# Reshaping a minibinder for a Catenovulum sigma factor

The surface we are covering belongs to an RNA polymerase sigma factor from Catenovulum, or possibly one domain of it. It is mostly helical, with hydrophobic patches set among charged side chains, and our 93-residue binder lays three helices across it.

The target: MSKSNLFTNIRSAQKETSICRLGEFLNSDEESEVIRLAQQGNDQAFAEIIKRYQSDVRAFLAVRMQNISEADDIAQEAFIIAYKKLNEFDIKRSIRPWLKGIALNLLKDYFRKNGGRTSVDISDFEEVLSAEIESELSNHSEDSMLIALEQCLEKVDDKFHTLIKQHYTEGYTVDELTKLHQVKHSAMTMRLHRIRERLRNCIDKRLTGTMA

The starting binder: MSFKEHKRDAQDRFIFFIYYSGVSREKAIKALRQLKVAQNIAERLLEALEEEDDDDDDDDDDDSSSSSKKKKQAAKFKLDLLISLILDRLENS

A model of the two together, with the target as the first chain:
Amino acid sequence: MSKSNLFTNIRSAQKETSICRLGEFLNSDEESEVIRLAQQGNDQAFAEIIKRYQSDVRAFLAVRMQNISEADDIAQEAFIIAYKKLNEFDIKRSIRPWLKGIALNLLKDYFRKNGGRTSVDISDFEEVLSAEIESELSNHSEDSMLIALEQCLEKVDDKFHTLIKQHYTEGYTVDELTKLHQVKHSAMTMRLHRIRERLRNCIDKRLTGTMA
Amino acid sequence: MSFKEHKRDAQDRFIFFIYYSGVSREKAIKALRQLKVAQNIAERLLEALEEEDDDDDDDDDDDSSSSSKKKKQAAKFKLDLLISLILDRLENS
């Protein structure tokens, strides 16, 4: 890569790593400047956009689909599209909603291609909203679910809280977690599986005991 | 993966996101109620599709394993899409 001097400048900015480690995005002035450079064809500026926002896009997709590997693939495609369309982006707007919009469109295409002709229409969405209104009148079972969740997660060690949050809400892949926690891939996969199964059993027991 | 397993996996991802996202208790309860409705909608779709299999076809195109798999997949994707709509509304509210 013939642009290693720009990476040296980026490494100097990494001395402010505590700001980046909070998962916060660039402030609006920094974001606009990086986007402007990327629009001018600066590939290192676009690489910074990927670096700062890819985990957010992956987390957005991972919550919405079962297969995290496919979610990662869709996220990668979303950034390819973003790169090709960046000149169309209005830098007076926030880039996060724009990136998530691209990812959402790809996700909808994924569902359409793999789900056949049973896509959601407006009447299904209105049915969800109508049930929300009616549930205010009569239903406490979801209160029991939230209570069970809180009680079960309170029992989980802090290290497992960190792992769950990193994987499910911050978009770290298993490969990234293996490097971060210095464990083998199979060990990380087993940890995540075991945590999830323990929590499922805890929640189910509390809901069954509550209703019995 | 069966529909029942898919439904539970989607629920796990949803509840972890709700818990760690820090939304208010009122929003969390509302989102969980919407999840239950979404699950019921997807279950009804799966039941309707399976009912059509019993009456619909004389086995002209004999990919019955593939047809059954596509119908289960459609119900799974319906659930995932409904969850995506719930989350989009939650994030924009």

All structures and binding outcomes here come from computation, not from experiment. We compare each design with the reference, the leading design at that moment.

## F17M

F17M is computed to be unfavorable. In binder helix 1, F17 rests against the target's V63; with methionine, the complex cannot be modelled reliably. A flexible chain may fill this spot less well than a flat ring.

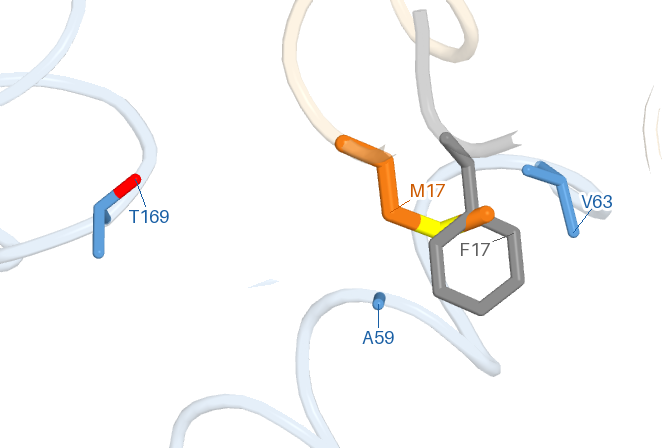
F17M near target A59, V63 and T169, with the old side chain gray, the new one orange and target residues blue. Dashes in these pictures mark polar contacts in a single prediction; the text goes by what most predictions agree on, which may be fewer bonds.

## Y19R, L32E, F77A and L85S

Together, these substitutions are computed to be strongly unfavorable, and no dependable binding arrangement emerges. Across the three binder helices, Y19 touches target L149, E150 and L153; L32 meets E142, M145 and L146; F77 covers Y110 and F111; and L85 meets V120 and F125. Trading these side chains for charged or small ones probably strips away hydrophobic contact, though we cannot single out one substitution.

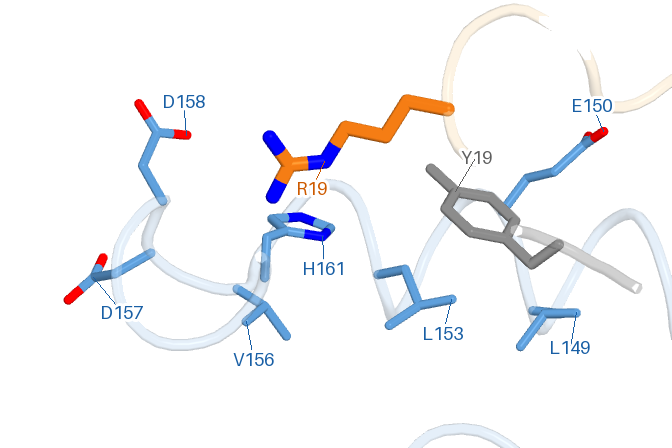
Y19R overlaid on the reference pose, near target L149, E150 and L153.

## D9K, R13F, L32R and S84W

This combination is computed to be very unfavorable, leaving the binder's placement uncertain. D9 has a salt bridge to target R196, which lysine could turn into repulsion. R13 loses its charge beside target Q66 and Y168, L32 gains one beside target M145 and L146, and S84 becomes bulky against target R64. Any of these might contribute.

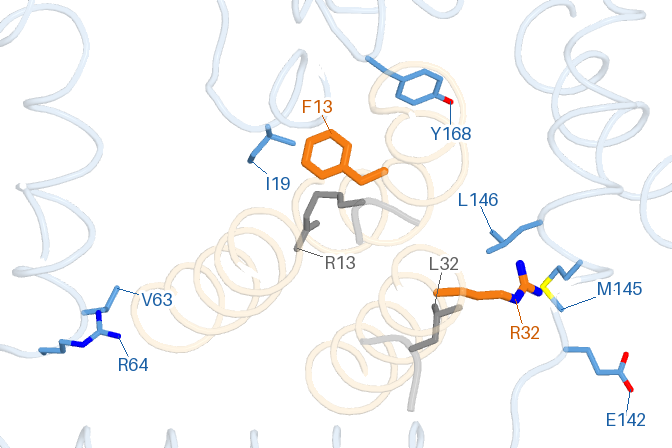
R13F and L32R, with target V63, R64, E142, M145, L146 and Y168.

## R89I

On its own, R89I is computed to be strongly unfavorable. R89, in helix 3, only grazes target L129, yet the isoleucine variant has no trustworthy pose. That slight contact does not explain so large a loss.

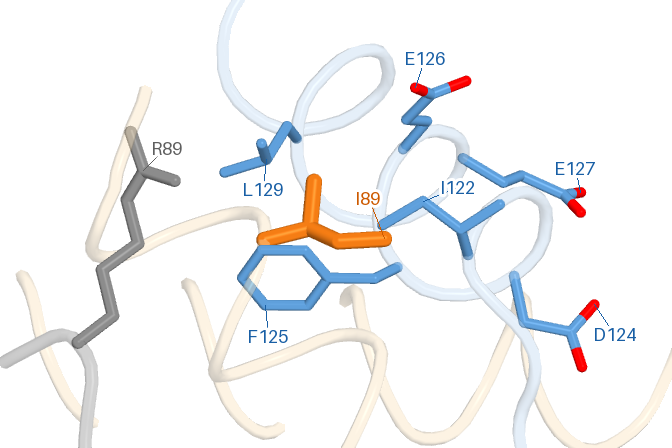
R89I overlaid on the reference pose, near target F125, E126 and L129.

## F16G

For F16G, the computed effect is severely unfavorable. The helix 1 ring of F16 nestles among target I164, Y168 and L199, and without it the binder finds no reliable position. Glycine presumably leaves that hydrophobic pocket empty and may also loosen the helix.

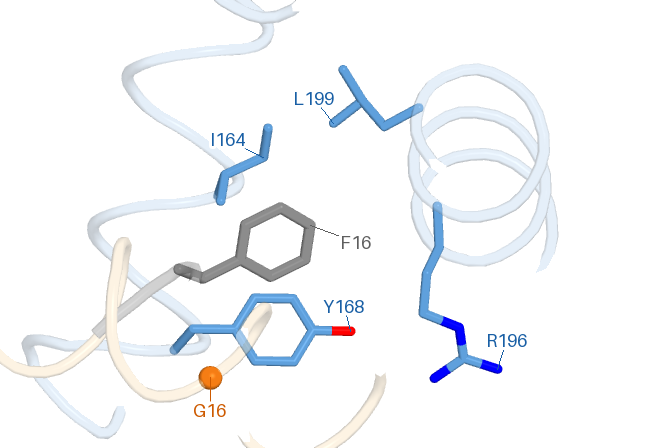
F16G overlaid on the reference pose, among target I164, Y168, R196 and L199.

## Y19L

Y19L is computed to be essentially neutral, so the reference stays. Leucine keeps the helix 1 contact with target L149 while giving up E150 and L153. A smaller hydrophobic side chain seems sufficient here.

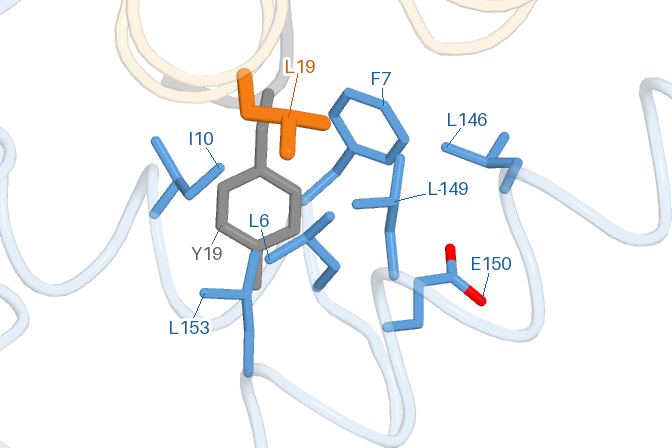
Y19L beside target L146, L149, E150 and L153.

## F16L, K30R, L82Q and L87F

As a group, these are computed to be highly unfavorable, with no credible model of the complex. F16L removes the ring from the target's I164, Y168 and L199 pocket, while L87F adds bulk against target V63 and R64. K30 and L82 have no consistent target contact, although L82Q could disturb the binder's fold. F16L is a plausible suspect, but it is not tested alone.

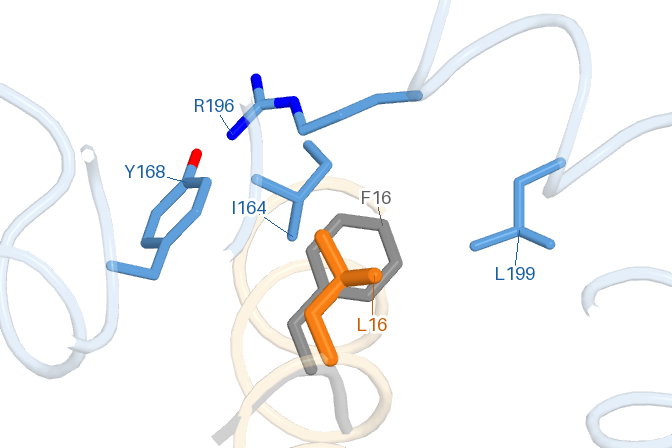
F16L among target I164, Y168, R196 and L199.

## R8V

The computed outcome for R8V is unfavorable. R8, in helix 1, lies against target R200, so removing its charge might seem helpful, yet the valine variant cannot be placed with confidence. Perhaps the long side chain's contact outweighs the repulsion, or the β-branched valine suits the helix poorly.

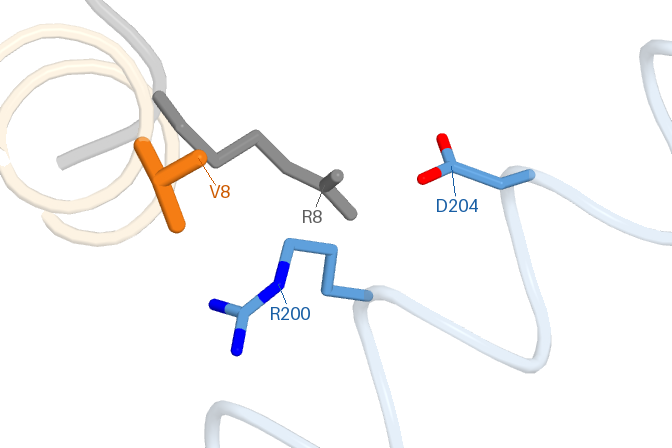
R8V near target R200 and D204.

## L81V

L81V is computed to be favorable and becomes the reference. In helix 3, leucine touches target F111, whereas valine touches both F111 and F125. Elsewhere, binder R13 reaches target I68, L85 reaches target E126, and R89 gains a hydrogen bond to target S130. The shorter side chain may let the helix settle more snugly.

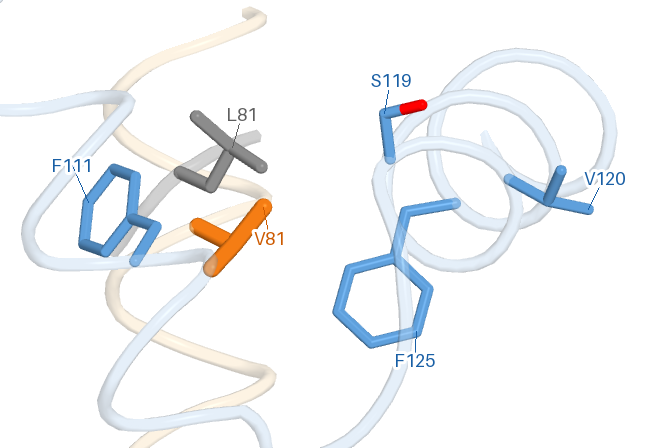
L81V with target F111, S119, V120 and F125.

## R13I, F17W, I41M and F77G

These substitutions are computed to be sharply unfavorable, and the pose becomes unreliable. In the reference, R13 hydrogen-bonds to target Q66, and F17 touches target A59, V63 and T169. I41, in helix 2, meets target V128, L129 and E132, while F77 covers target F111, N114 and G115. Lost polarity at 13, crowding at 17, altered shape at 41 or a gap at 77 could each matter.

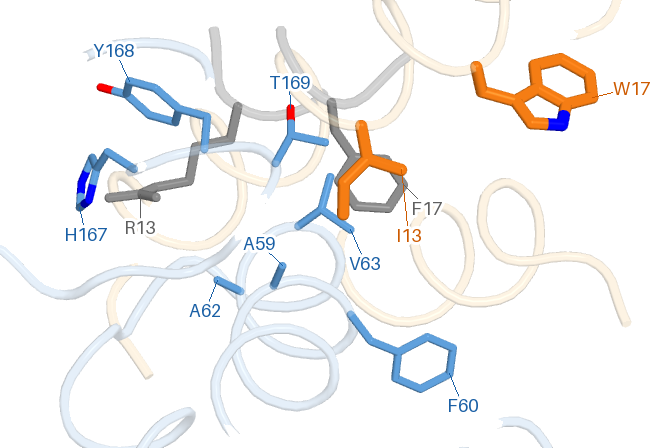
R13I and F17W overlaid on the reference pose, near target A59, V63, Y168 and T169.

## R13L

Taken alone, R13L is computed to be strongly unfavorable, with no well-defined complex. Besides bonding to target Q66, this helix 1 arginine lies along target I68 and Y168. Leucine has neither its reach nor its charged tip, a shortcoming that may also apply to the earlier phenylalanine and isoleucine.

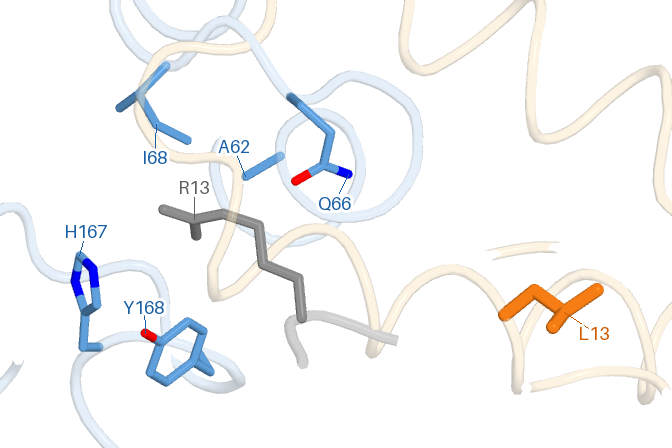
R13L overlaid on the reference pose, near target Q66, I68 and Y168.

## F17Y

Adding a hydroxyl through F17Y is computed to be favorable, and we carry it forward with L81V. Tyrosine keeps target A59 and V63 but lets go of T169. Binder R33 gains a salt bridge to target D143 and V37 reaches target I133, while R13 loses its hydrogen bond to target Q66, so that bond appears dispensable. With no new contact at position 17, the gain may come from a small shift in seating.

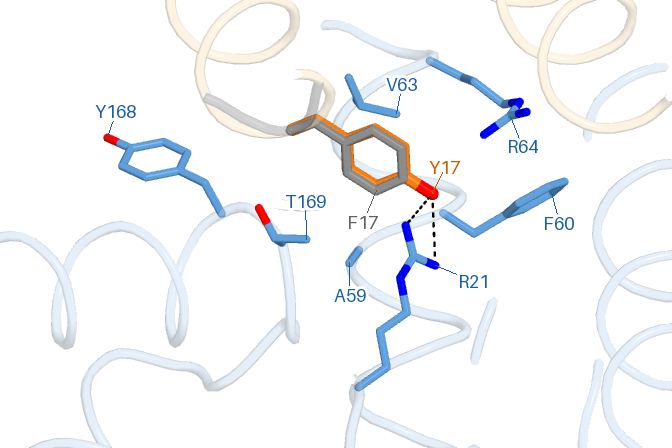
F17Y near target A59, F60, V63 and T169.

## L49Q

L49Q is computed to be unfavorable, and we set it aside. L49, in helix 2, has no lasting target contact, and glutamine merely brushes target T118. Binder V37 moves from target I133 and E136 to L129, Q34 also meets L129, and target F125 exchanges binder K78 for I41. The leucine may help hold the binder's helices in register.

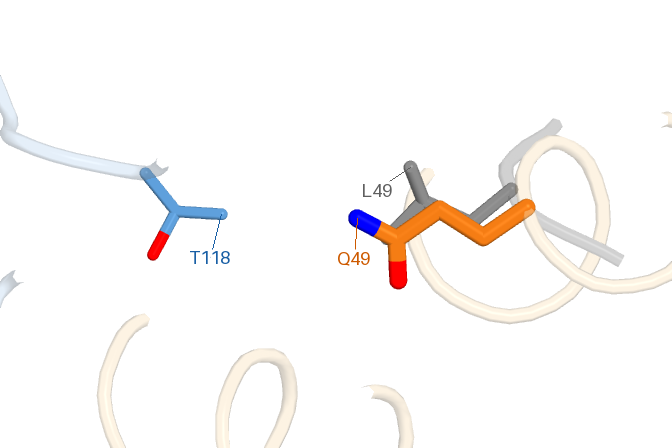
L49Q beside target T118.

## Y20F, K70E, F77I and K78A

This set is computed to be favorable and joins the reference. At position 20, phenylalanine gives up the hydrogen bond to target H161 but keeps touching H161, I164, K165 and T169, and adds L153. In helix 3, I77 retains target F111, N114 and G115 and adds Y110, while A78 still touches target F125.

E70 contacts target R117, where K70 had no stable partner. Binder D53 also forms a salt bridge with R117, although R33 loses its bridge to target D143. Removing the lysines may make this region more welcoming to R117, but the credit belongs to the set as a whole.

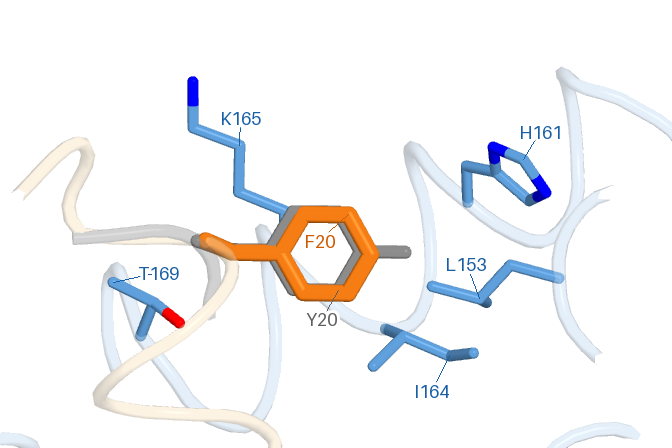
Y20F among target L153, H161, I164, K165 and T169.

## R8I, Q11D, Y17K and D53K

Combined, these are computed to be strongly unfavorable, and no convincing pose remains. R8I removes a salt bridge that the reference makes with target D204, and Q11D adds charge where glutamine skims target M145. Y17K puts a charge against target A59 and V63, while D53K replaces attraction to target R117 with likely repulsion. Their separate effects are unknown.

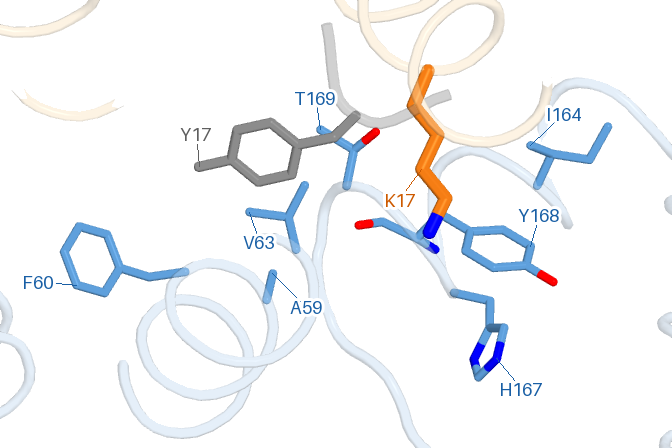
Y17K overlaid on the reference pose, near target A59, F60, V63 and T169.

## What this target wants

The best design overall carries F17Y, Y20F, K70E, F77I, K78A and L81V. Its predicted binding is far better than the starting binder's, and its interface is modelled with confidence.

The final binder: MSFKEHKRDAQDRFIFYIYFSGVSREKAIKALRQLKVAQNIAERLLEALEEEDDDDDDDDDDDSSSSSKEKKQAAKIALDVLISLILDRLENS

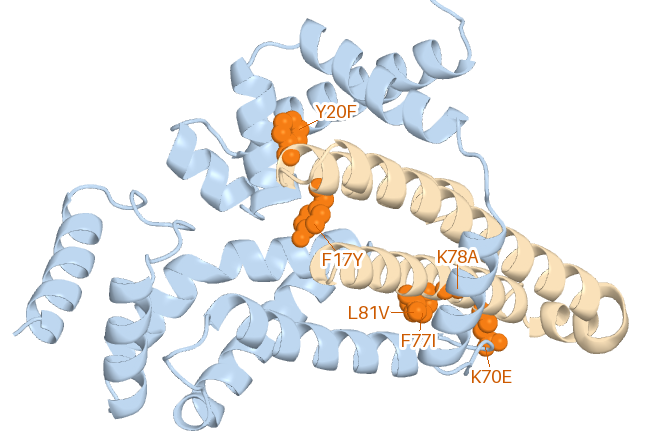
The final complex, with the target pale blue, the binder pale orange and side chains that differ from the start as orange spheres.

On binder helix 1, the predictions favor phenylalanine at 16 against target I164, Y168 and L199, tyrosine at 17 against target A59 and V63, and arginine at 8 and 13. Position 19 accepts tyrosine or leucine. On helix 3, they favor a compact valine at 81 against target F111 and F125, and keeping R89.

With evidence only from combined substitutions, they also favor hydrophobic side chains at binder 20, 32, 41, 77 and 85, and acidic ones at 9, facing target R196, and at 53 and 70, facing target R117.

The predictions argue against emptying the pocket at 16, replacing the key arginines with hydrophobic residues and, more tentatively, putting charges on hydrophobic patches. They also favor keeping L49, a reminder that a residue can matter without steadily touching the target.